# Side chain replacements in a nanobody against a DUF732 protein

The target is a DUF732 domain-containing protein from Mycolicibacter: MAAATPAGAPIGVPVASADSQDDYYLQQLKKYGIPTNDTKAKKEAIEAGKATCSLKAQGMRDYDVWQALQSKYPKVDQKTIATTSAVATLVYCPQYLHL

The starting nanobody is: QVQLQESGGGLVMTGGSLRLSCAVSGRTDDVDLFAWFRQAPGKEREFVSGMLRGLGSTYSADSVKDRFTISRDKTKNTVYLQMNSLKPEDTAVYYCAALILRPDGGGLYTFAYIYWGQGTQVTVSS

Structure prediction before any mutation:
Amino acid sequence: MAAATPAGAPIGVPVASADSQDDYYLQQLKKYGIPTNDTKAKKEAIEAGKATCSLKAQGMRDYDVWQALQSKYPKVDQKTIATTSAVATLVYCPQYLHL
Amino acid sequence: QVQLQESGGGLVMTGGSLRLSCAVSGRTDDVDLFAWFRQAPGKEREFVSGMLRGLGSTYSADSVKDRFTISRDKTKNTVYLQMNSLKPEDTAVYYCAALILRPDGGGLYTFAYIYWGQGTQVTVSS
Repeated sequence: MAAATPAGAPIGVPVASADSQDDYYLQQLKKYGIPTNDTKAKKEAIEAGKATCSLKAQGMRDYDVWQALQSKYPKVDQKTIATTSAVATLVYCPQYLHL
Repeated sequence: QVQLQESGGGLVMTGGSLRLSCAVSGRTDDVDLFAWFRQAPGKEREFVSGMLRGLGSTYSADSVKDRFTISRDKTKNTVYLQMNSLKPEDTAVYYCAALILRPDGGGLYTFAYIYWGQGTQVTVSS
């Protein structure tokens, strides 16, 4: 019983702020040495970035966030985990940047 | 490389408004985030509001959400903080900051270089 077009469908496609935020995040990852060359890699990177912010919103500190991400992505090296977390915090939740 | 100069602080009554300005000079193309922080007497410096330089999206701490708005005039190289509905608990020294990620070292603090302004006092009285 699919409604044909969701009530907000036309407004979300070309300029949704979430889409442009995700694109900027991926661009920043590439800038800092983490390219995402296919659709699967892009989705996983975005998922990891948003998970970073969810964990920080729960009060987790950087080390615990990195360990949680490392557990989920065991074949990704530690520097990539840490860099991804930093870029994600900058782009999605900079209020959690610790200075 | 980046210099920041705040202005616009002062004394204001509860419920009033104030606009802070931050003149930014130097190499701004590398800045990732422009932000305002504040520090009240006896407290740690805390994030108030920020703006991504590249995307322009803005973020605010929950305590000031819907009352404070960060903005930027690129042609004047100036970052602003519009503060409305001020409360006594907003009393603090407000600092403008420019943050640059450099993920080329160890822990997270080496992923961010921060340039600070000198601060401007905001005092909200009853």

The site is mostly helical, with a hydrophobic surface that includes target Tyr24, Tyr32, Leu90, Val91, Pro94 and Leu97. All three of the binder's CDR loops touch it, while the framework meets the target's C-terminal end. Residues are numbered sequentially along each chain, not by an antibody scheme.

Every structure and outcome here is a computed prediction, not a laboratory measurement. Each variant is built on and compared with the reference, the best design so far, initially the starting nanobody.

## L33I/L55F

What happens when two binder leucines become isoleucine and phenylalanine? L33I/L55F is computed to be strongly unfavorable. In the reference, Leu33 in CDR1 rests on target Pro94, and Leu55 in CDR2 on target Gln21 and Tyr24. The variant cannot be placed reliably on the target, so its contacts offer no explanation.

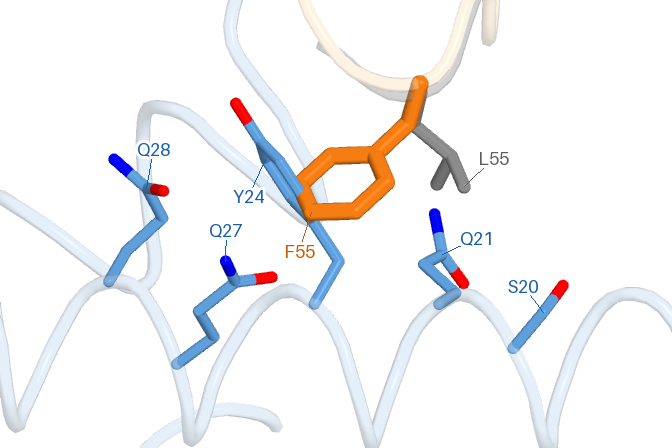
L55F overlaid on the reference pose near target Gln21 and Tyr24, with the old side chain gray, the new one orange and target residues blue. These views use one predicted model apiece and draw its polar contacts as dashes; the discussion ignores those that don't recur across predictions.

## G54L/L55M

How does CDR2 respond to G54L/L55M? The pair is computed to be unfavorable. Binder Leu54 presses against target Tyr24, which glycine only grazes, and binder Met55 adds target Ser20 to leucine's contacts. Elsewhere, binder Asp32 loses its hydrogen bond to target Tyr32. Extra packing alone does not ensure a better design.

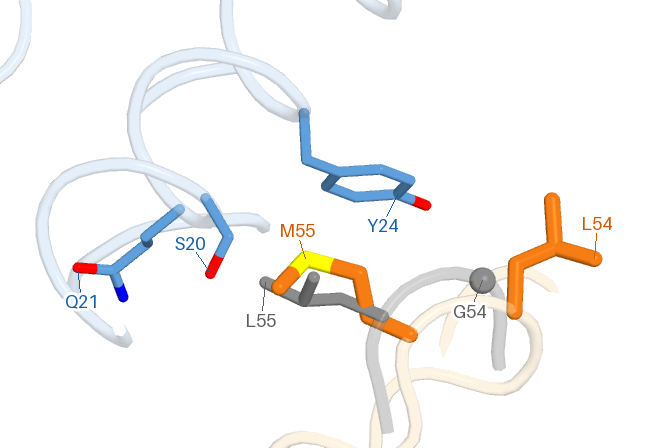
G54L and L55M beside target Ser20, Gln21 and Tyr24.

## L33W/L99K

What about tryptophan in CDR1 and lysine in CDR3? L33W/L99K is computed to be highly unfavorable. Binder Trp33 spreads beyond target Pro94 to Leu90 and Leu97. Binder Lys99 keeps leucine's contact with target Leu97 and adds a hydrogen bond to its backbone. However, the nanobody moves, and its framework Phe37 and Trp116 leave target Leu99. The added bulk or charge may fit this hydrophobic patch poorly.

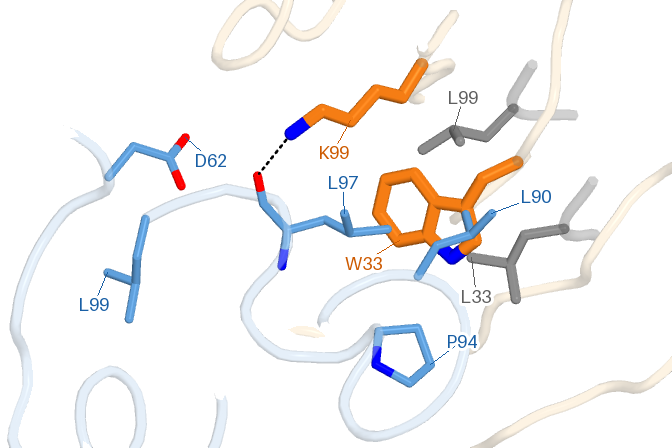
L33W and L99K with target Leu90, Pro94 and Leu97.

## L33Y/Y59F

Does adding a hydroxyl in CDR1 and removing one in CDR2 matter? It does: L33Y/Y59F is computed to be strongly unfavorable. Binder Tyr33 reaches target Leu90 as well as Pro94. Binder Phe59 retains only target Pro94, giving up tyrosine's hydrogen bonds to target Gln21 and the Val91 backbone. Those bonds are a plausible cost, though the larger residue at 33 may contribute.

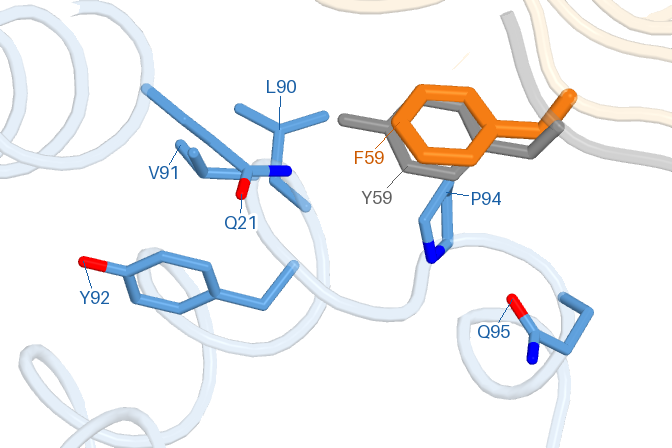
Y59F near target Gln21, Val91 and Pro94.

## L101W/I114L

How do the CDR3 replacements L101W/I114L fare? They are computed to be unfavorable. Binder Leu101 sits among target Tyr32, Ala86, Val87 and Leu90, with its backbone hydrogen-bonded to that tyrosine. Tryptophan loses the bond and the Val87 contact, perhaps because it is too large to settle in. Binder Asp32 also loses its polar links to target Lys31 and Tyr32, while binder position 114 still touches target Leu99.

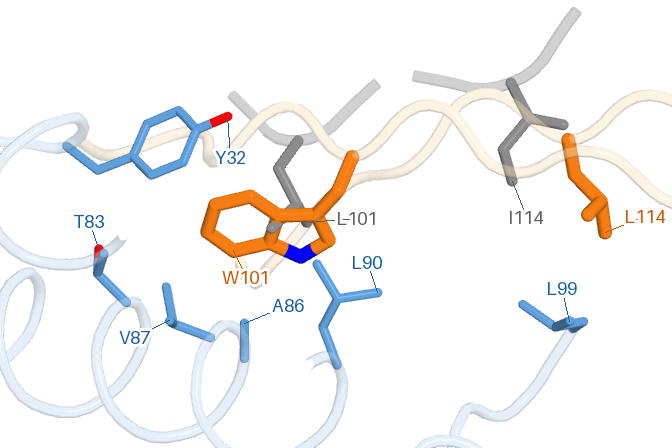
L101W and I114L with target Tyr32, Val87, Leu90 and Leu99.

## L55G/F111K

What follows from glycine in CDR2 and lysine in CDR3? L55G/F111K is computed to be unfavorable. Without a side chain, binder position 55 lets go of target Gln21 and Tyr24, while binder position 111 has no stable contact before or after. The nanobody also shifts, bringing its Arg53 near target Lys31. Lost packing and repulsion between these positive charges could both contribute.

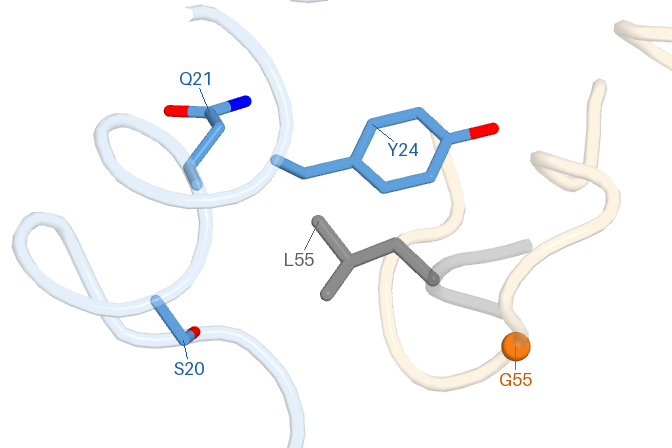
L55G beside target Ser20, Gln21 and Tyr24.

## L55H/T110V

And histidine in CDR2 with valine in CDR3? L55H/T110V is computed to be strongly favorable and becomes the reference. Binder His55 stays against target Tyr24 and hydrogen-bonds to target Ser20, which leucine's side chain cannot do. Binder Val110 meets target Thr83 and Ala86, where threonine has no lasting contact; a methyl in place of a hydroxyl plausibly suits that surface.

The pose adjusts too. Binder Tyr109 gains a hydrogen bond to target Gln78, and binder Phe37 moves from target Leu99 to His98, although binder Asp32 loses its bond to target Tyr32. Neither replacement can be credited alone.

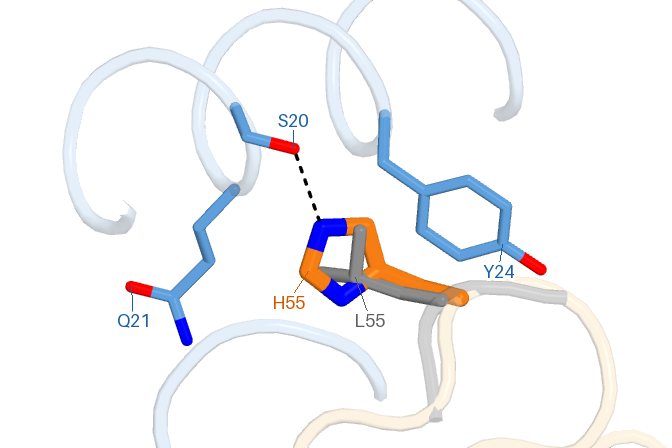
L55H beside target Ser20, Gln21 and Tyr24.

## G54R/H55L

What if leucine returns to position 55 next to an arginine? G54R/H55L is computed to be unfavorable. Binder Arg54 lies against target Tyr24 and hydrogen-bonds to target Gln27, but binder Leu55 forfeits the bond to target Ser20. Binder Leu52 and Val110 also lose some packing. This fits a useful role for histidine, without separating it from arginine's effect.

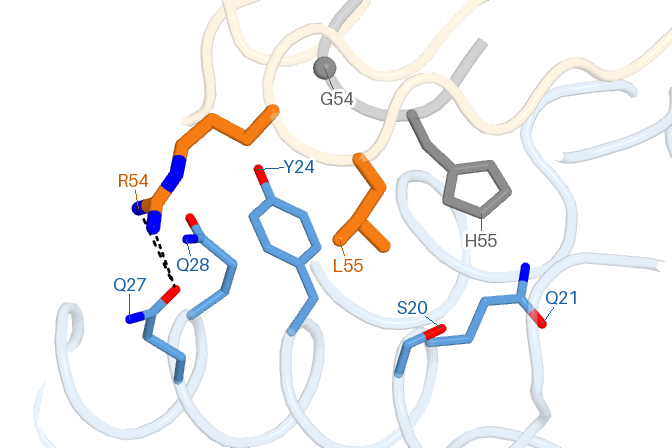
G54R and H55L with target Ser20, Tyr24 and Gln27.

## Y59W/Y109D

Can two binder tyrosines give way to tryptophan and aspartate? Y59W/Y109D is computed to be very unfavorable. Binder Trp59 trades hydrogen bonds with target Gln21 and the Val91 backbone for one with the target Tyr92 backbone. In CDR3, Tyr109 touches target Trp66 and Ala82 and bonds to target Gln78, whereas aspartate holds none of these. It is probably too short and polar to substitute.

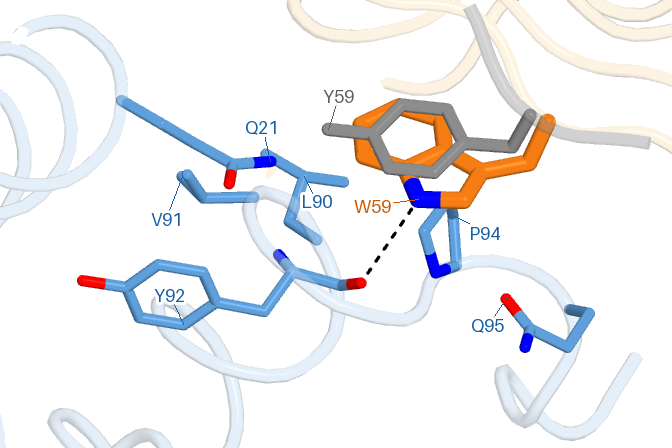
Y59W near target Gln21, Val91, Tyr92 and Pro94.

## D32I/L101F

What do isoleucine in CDR1 and phenylalanine in CDR3 bring? The effect of D32I/L101F is computed to be strongly unfavorable. Binder Ile32 touches target Leu90, as aspartate does. Binder Phe101 adds target Ala86 but loses the backbone hydrogen bond to target Tyr32. The nanobody repositions, and its Tyr109 no longer bonds to target Gln78. The bulkier ring may be displacing the loop.

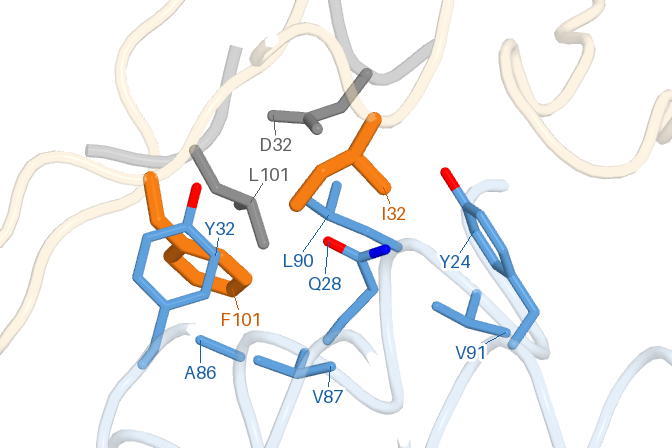
D32I and L101F with target Tyr32, Ala86, Val87 and Leu90.

## L33S/L101F

Does the same phenylalanine behave differently with serine at 33? L33S/L101F is also computed to be strongly unfavorable. It replaces the binder leucines that cover target Pro94 and the patch around target Tyr32. No trustworthy arrangement of the complex emerges, so the cause stays uncertain, though two poor results now share binder Phe101.

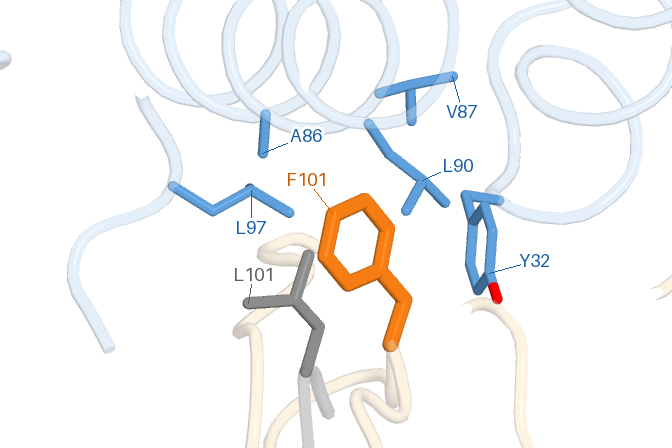
L101F with target Tyr32, Val87 and Leu90.

## L99F/L108Q

How does CDR3 take to L99F/L108Q? This variant is computed to be favorable, and both replacements are carried into the new reference. Binder Phe99 keeps leucine's contact with target Leu97 and extends to target His98, as a broader ring can. Binder Gln108 lies against target Lys79, just as leucine does. Binder Tyr109 now reaches that lysine too, and target Ala86 passes from binder Val110 to Leu101. The added packing may explain the gain, but each replacement's share is unknown.

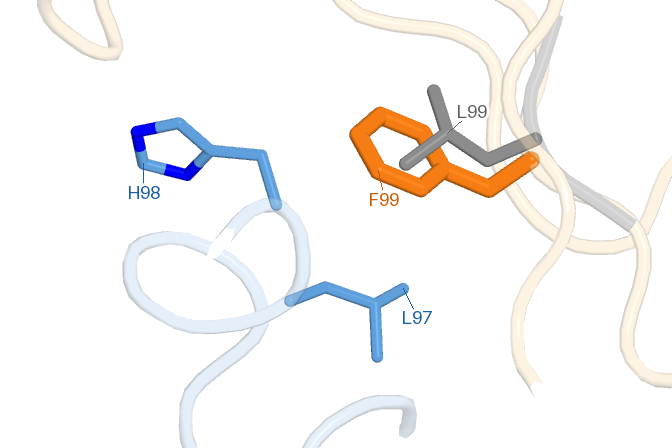
L99F beside target Leu97 and His98.

## L52F/Y109V

What if CDR2 gains a ring while CDR3 loses one? L52F/Y109V is computed to be highly unfavorable. Binder Phe52 adds target Val91 to Tyr24 and Leu90, but binder His55 and Tyr59 lose their hydrogen bonds, suggesting a crowded CDR2. Meanwhile, binder Val109 only brushes target Lys79 and Ala82, where tyrosine makes firm contact. Either change could be costly.

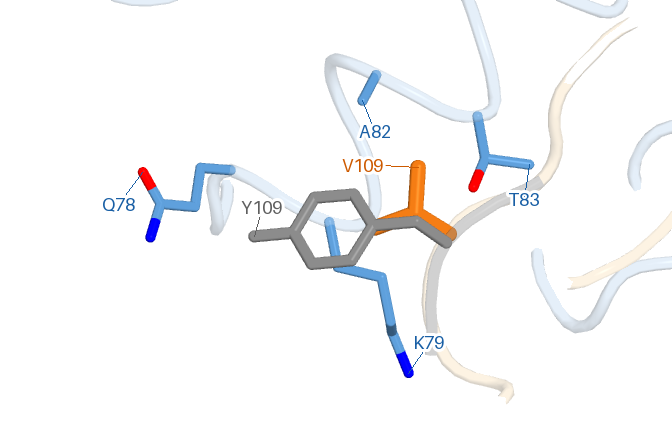
Y109V near target Lys79, Ala82 and Thr83.

## L33E/Y59F

How does phenylalanine at 59 fare alongside glutamate at 33? L33E/Y59F is computed to be unfavorable. Binder Glu33 touches target Leu90 in addition to Pro94, placing a charge against nonpolar groups. Binder Phe59 stays on target Pro94 but again lacks the hydrogen bond to the target Val91 backbone. The hydroxyl looks useful, although both Y59F variants also alter position 33.

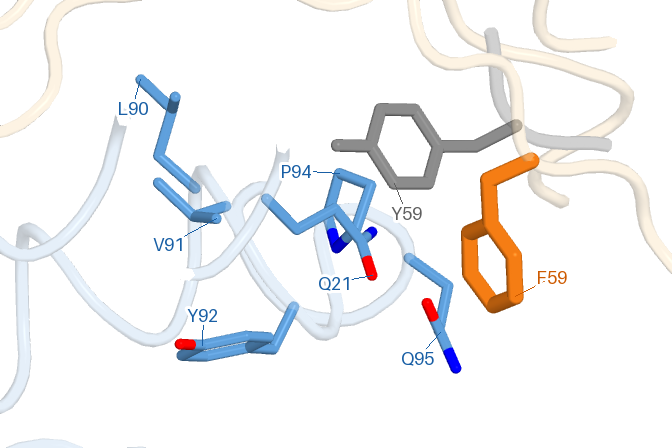
Y59F with target Val91, Tyr92 and Pro94.

## T58I/Q108S

What difference does T58I/Q108S make? It is computed to be roughly neutral, and the reference stays. Binder position 58 in CDR2 has no persistent target contact as either threonine or isoleucine. Binder Ser108 still meets target Lys79, so glutamine's length appears unnecessary.

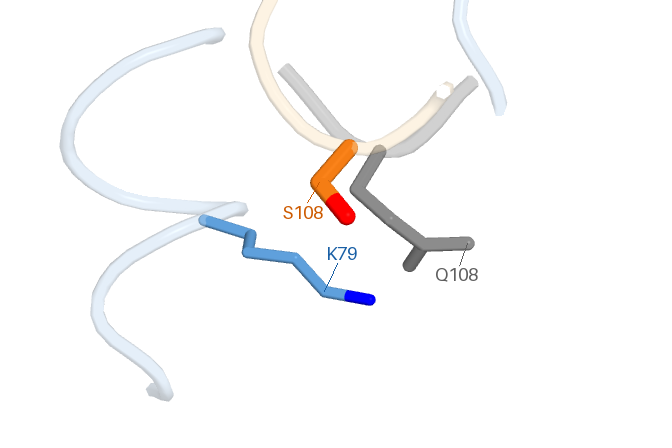
Q108S beside target Lys79.

## T58L/F99V

What about leucine at 58 with valine at 99? T58L/F99V is computed to be about neutral, leaving the reference in place. Binder Leu58 does not engage the target. Binder Val99 keeps target Leu97 and exchanges target His98 for Leu90, while the backbone of binder Arg45 gains a hydrogen bond to that histidine. These new contacts may offset the missing ring.

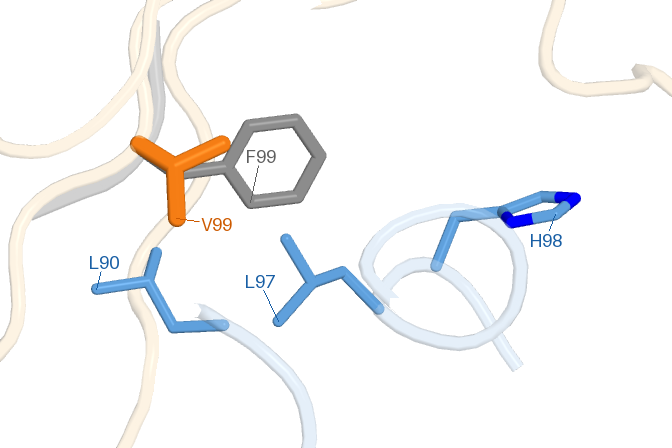
F99V with target Leu90, Leu97 and His98.

## The final design: L55H/L99F/L108Q/T110V

The best design overall is computed to be strongly favorable relative to the start and has a confidently predicted interface: QVQLQESGGGLVMTGGSLRLSCAVSGRTDDVDLFAWFRQAPGKEREFVSGMLRGHGSTYSADSVKDRFTISRDKTKNTVYLQMNSLKPEDTAVYYCAAFILRPDGGGQYVFAYIYWGQGTQVTVSS

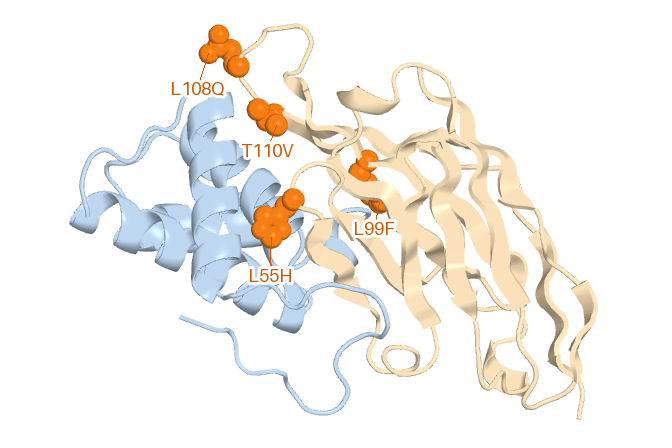
The final complex, with the target pale blue, the binder pale orange and the side chains changed from the start as orange spheres.

## What this target wants from a binder

The predictions favor moderately sized hydrophobic side chains at the center. Binder Leu33, Leu52 and Leu101 together cover target Tyr24, Ala86, Val87, Leu90 and Pro94. Three hydrogen bonds accompany them: binder His55 to target Ser20, binder Tyr59 to the target Val91 backbone, and the binder Leu101 backbone to target Tyr32.

In CDR3, they favor tyrosine at 109 against target Lys79 and Ala82, and a small nonpolar valine at 110 against target Tyr32 and Thr83. Binder position 99 accepts phenylalanine or valine beside target Leu97, and binder positions 58 and 108 appear tolerant.

Because the replacements come in pairs, these preferences are inferences. With that caution, the predictions argue against aromatic rings at binder positions 33, 52 and 101, charges at 33 and 99, short side chains at 55 and 109, and gaining packing at the expense of those three hydrogen bonds.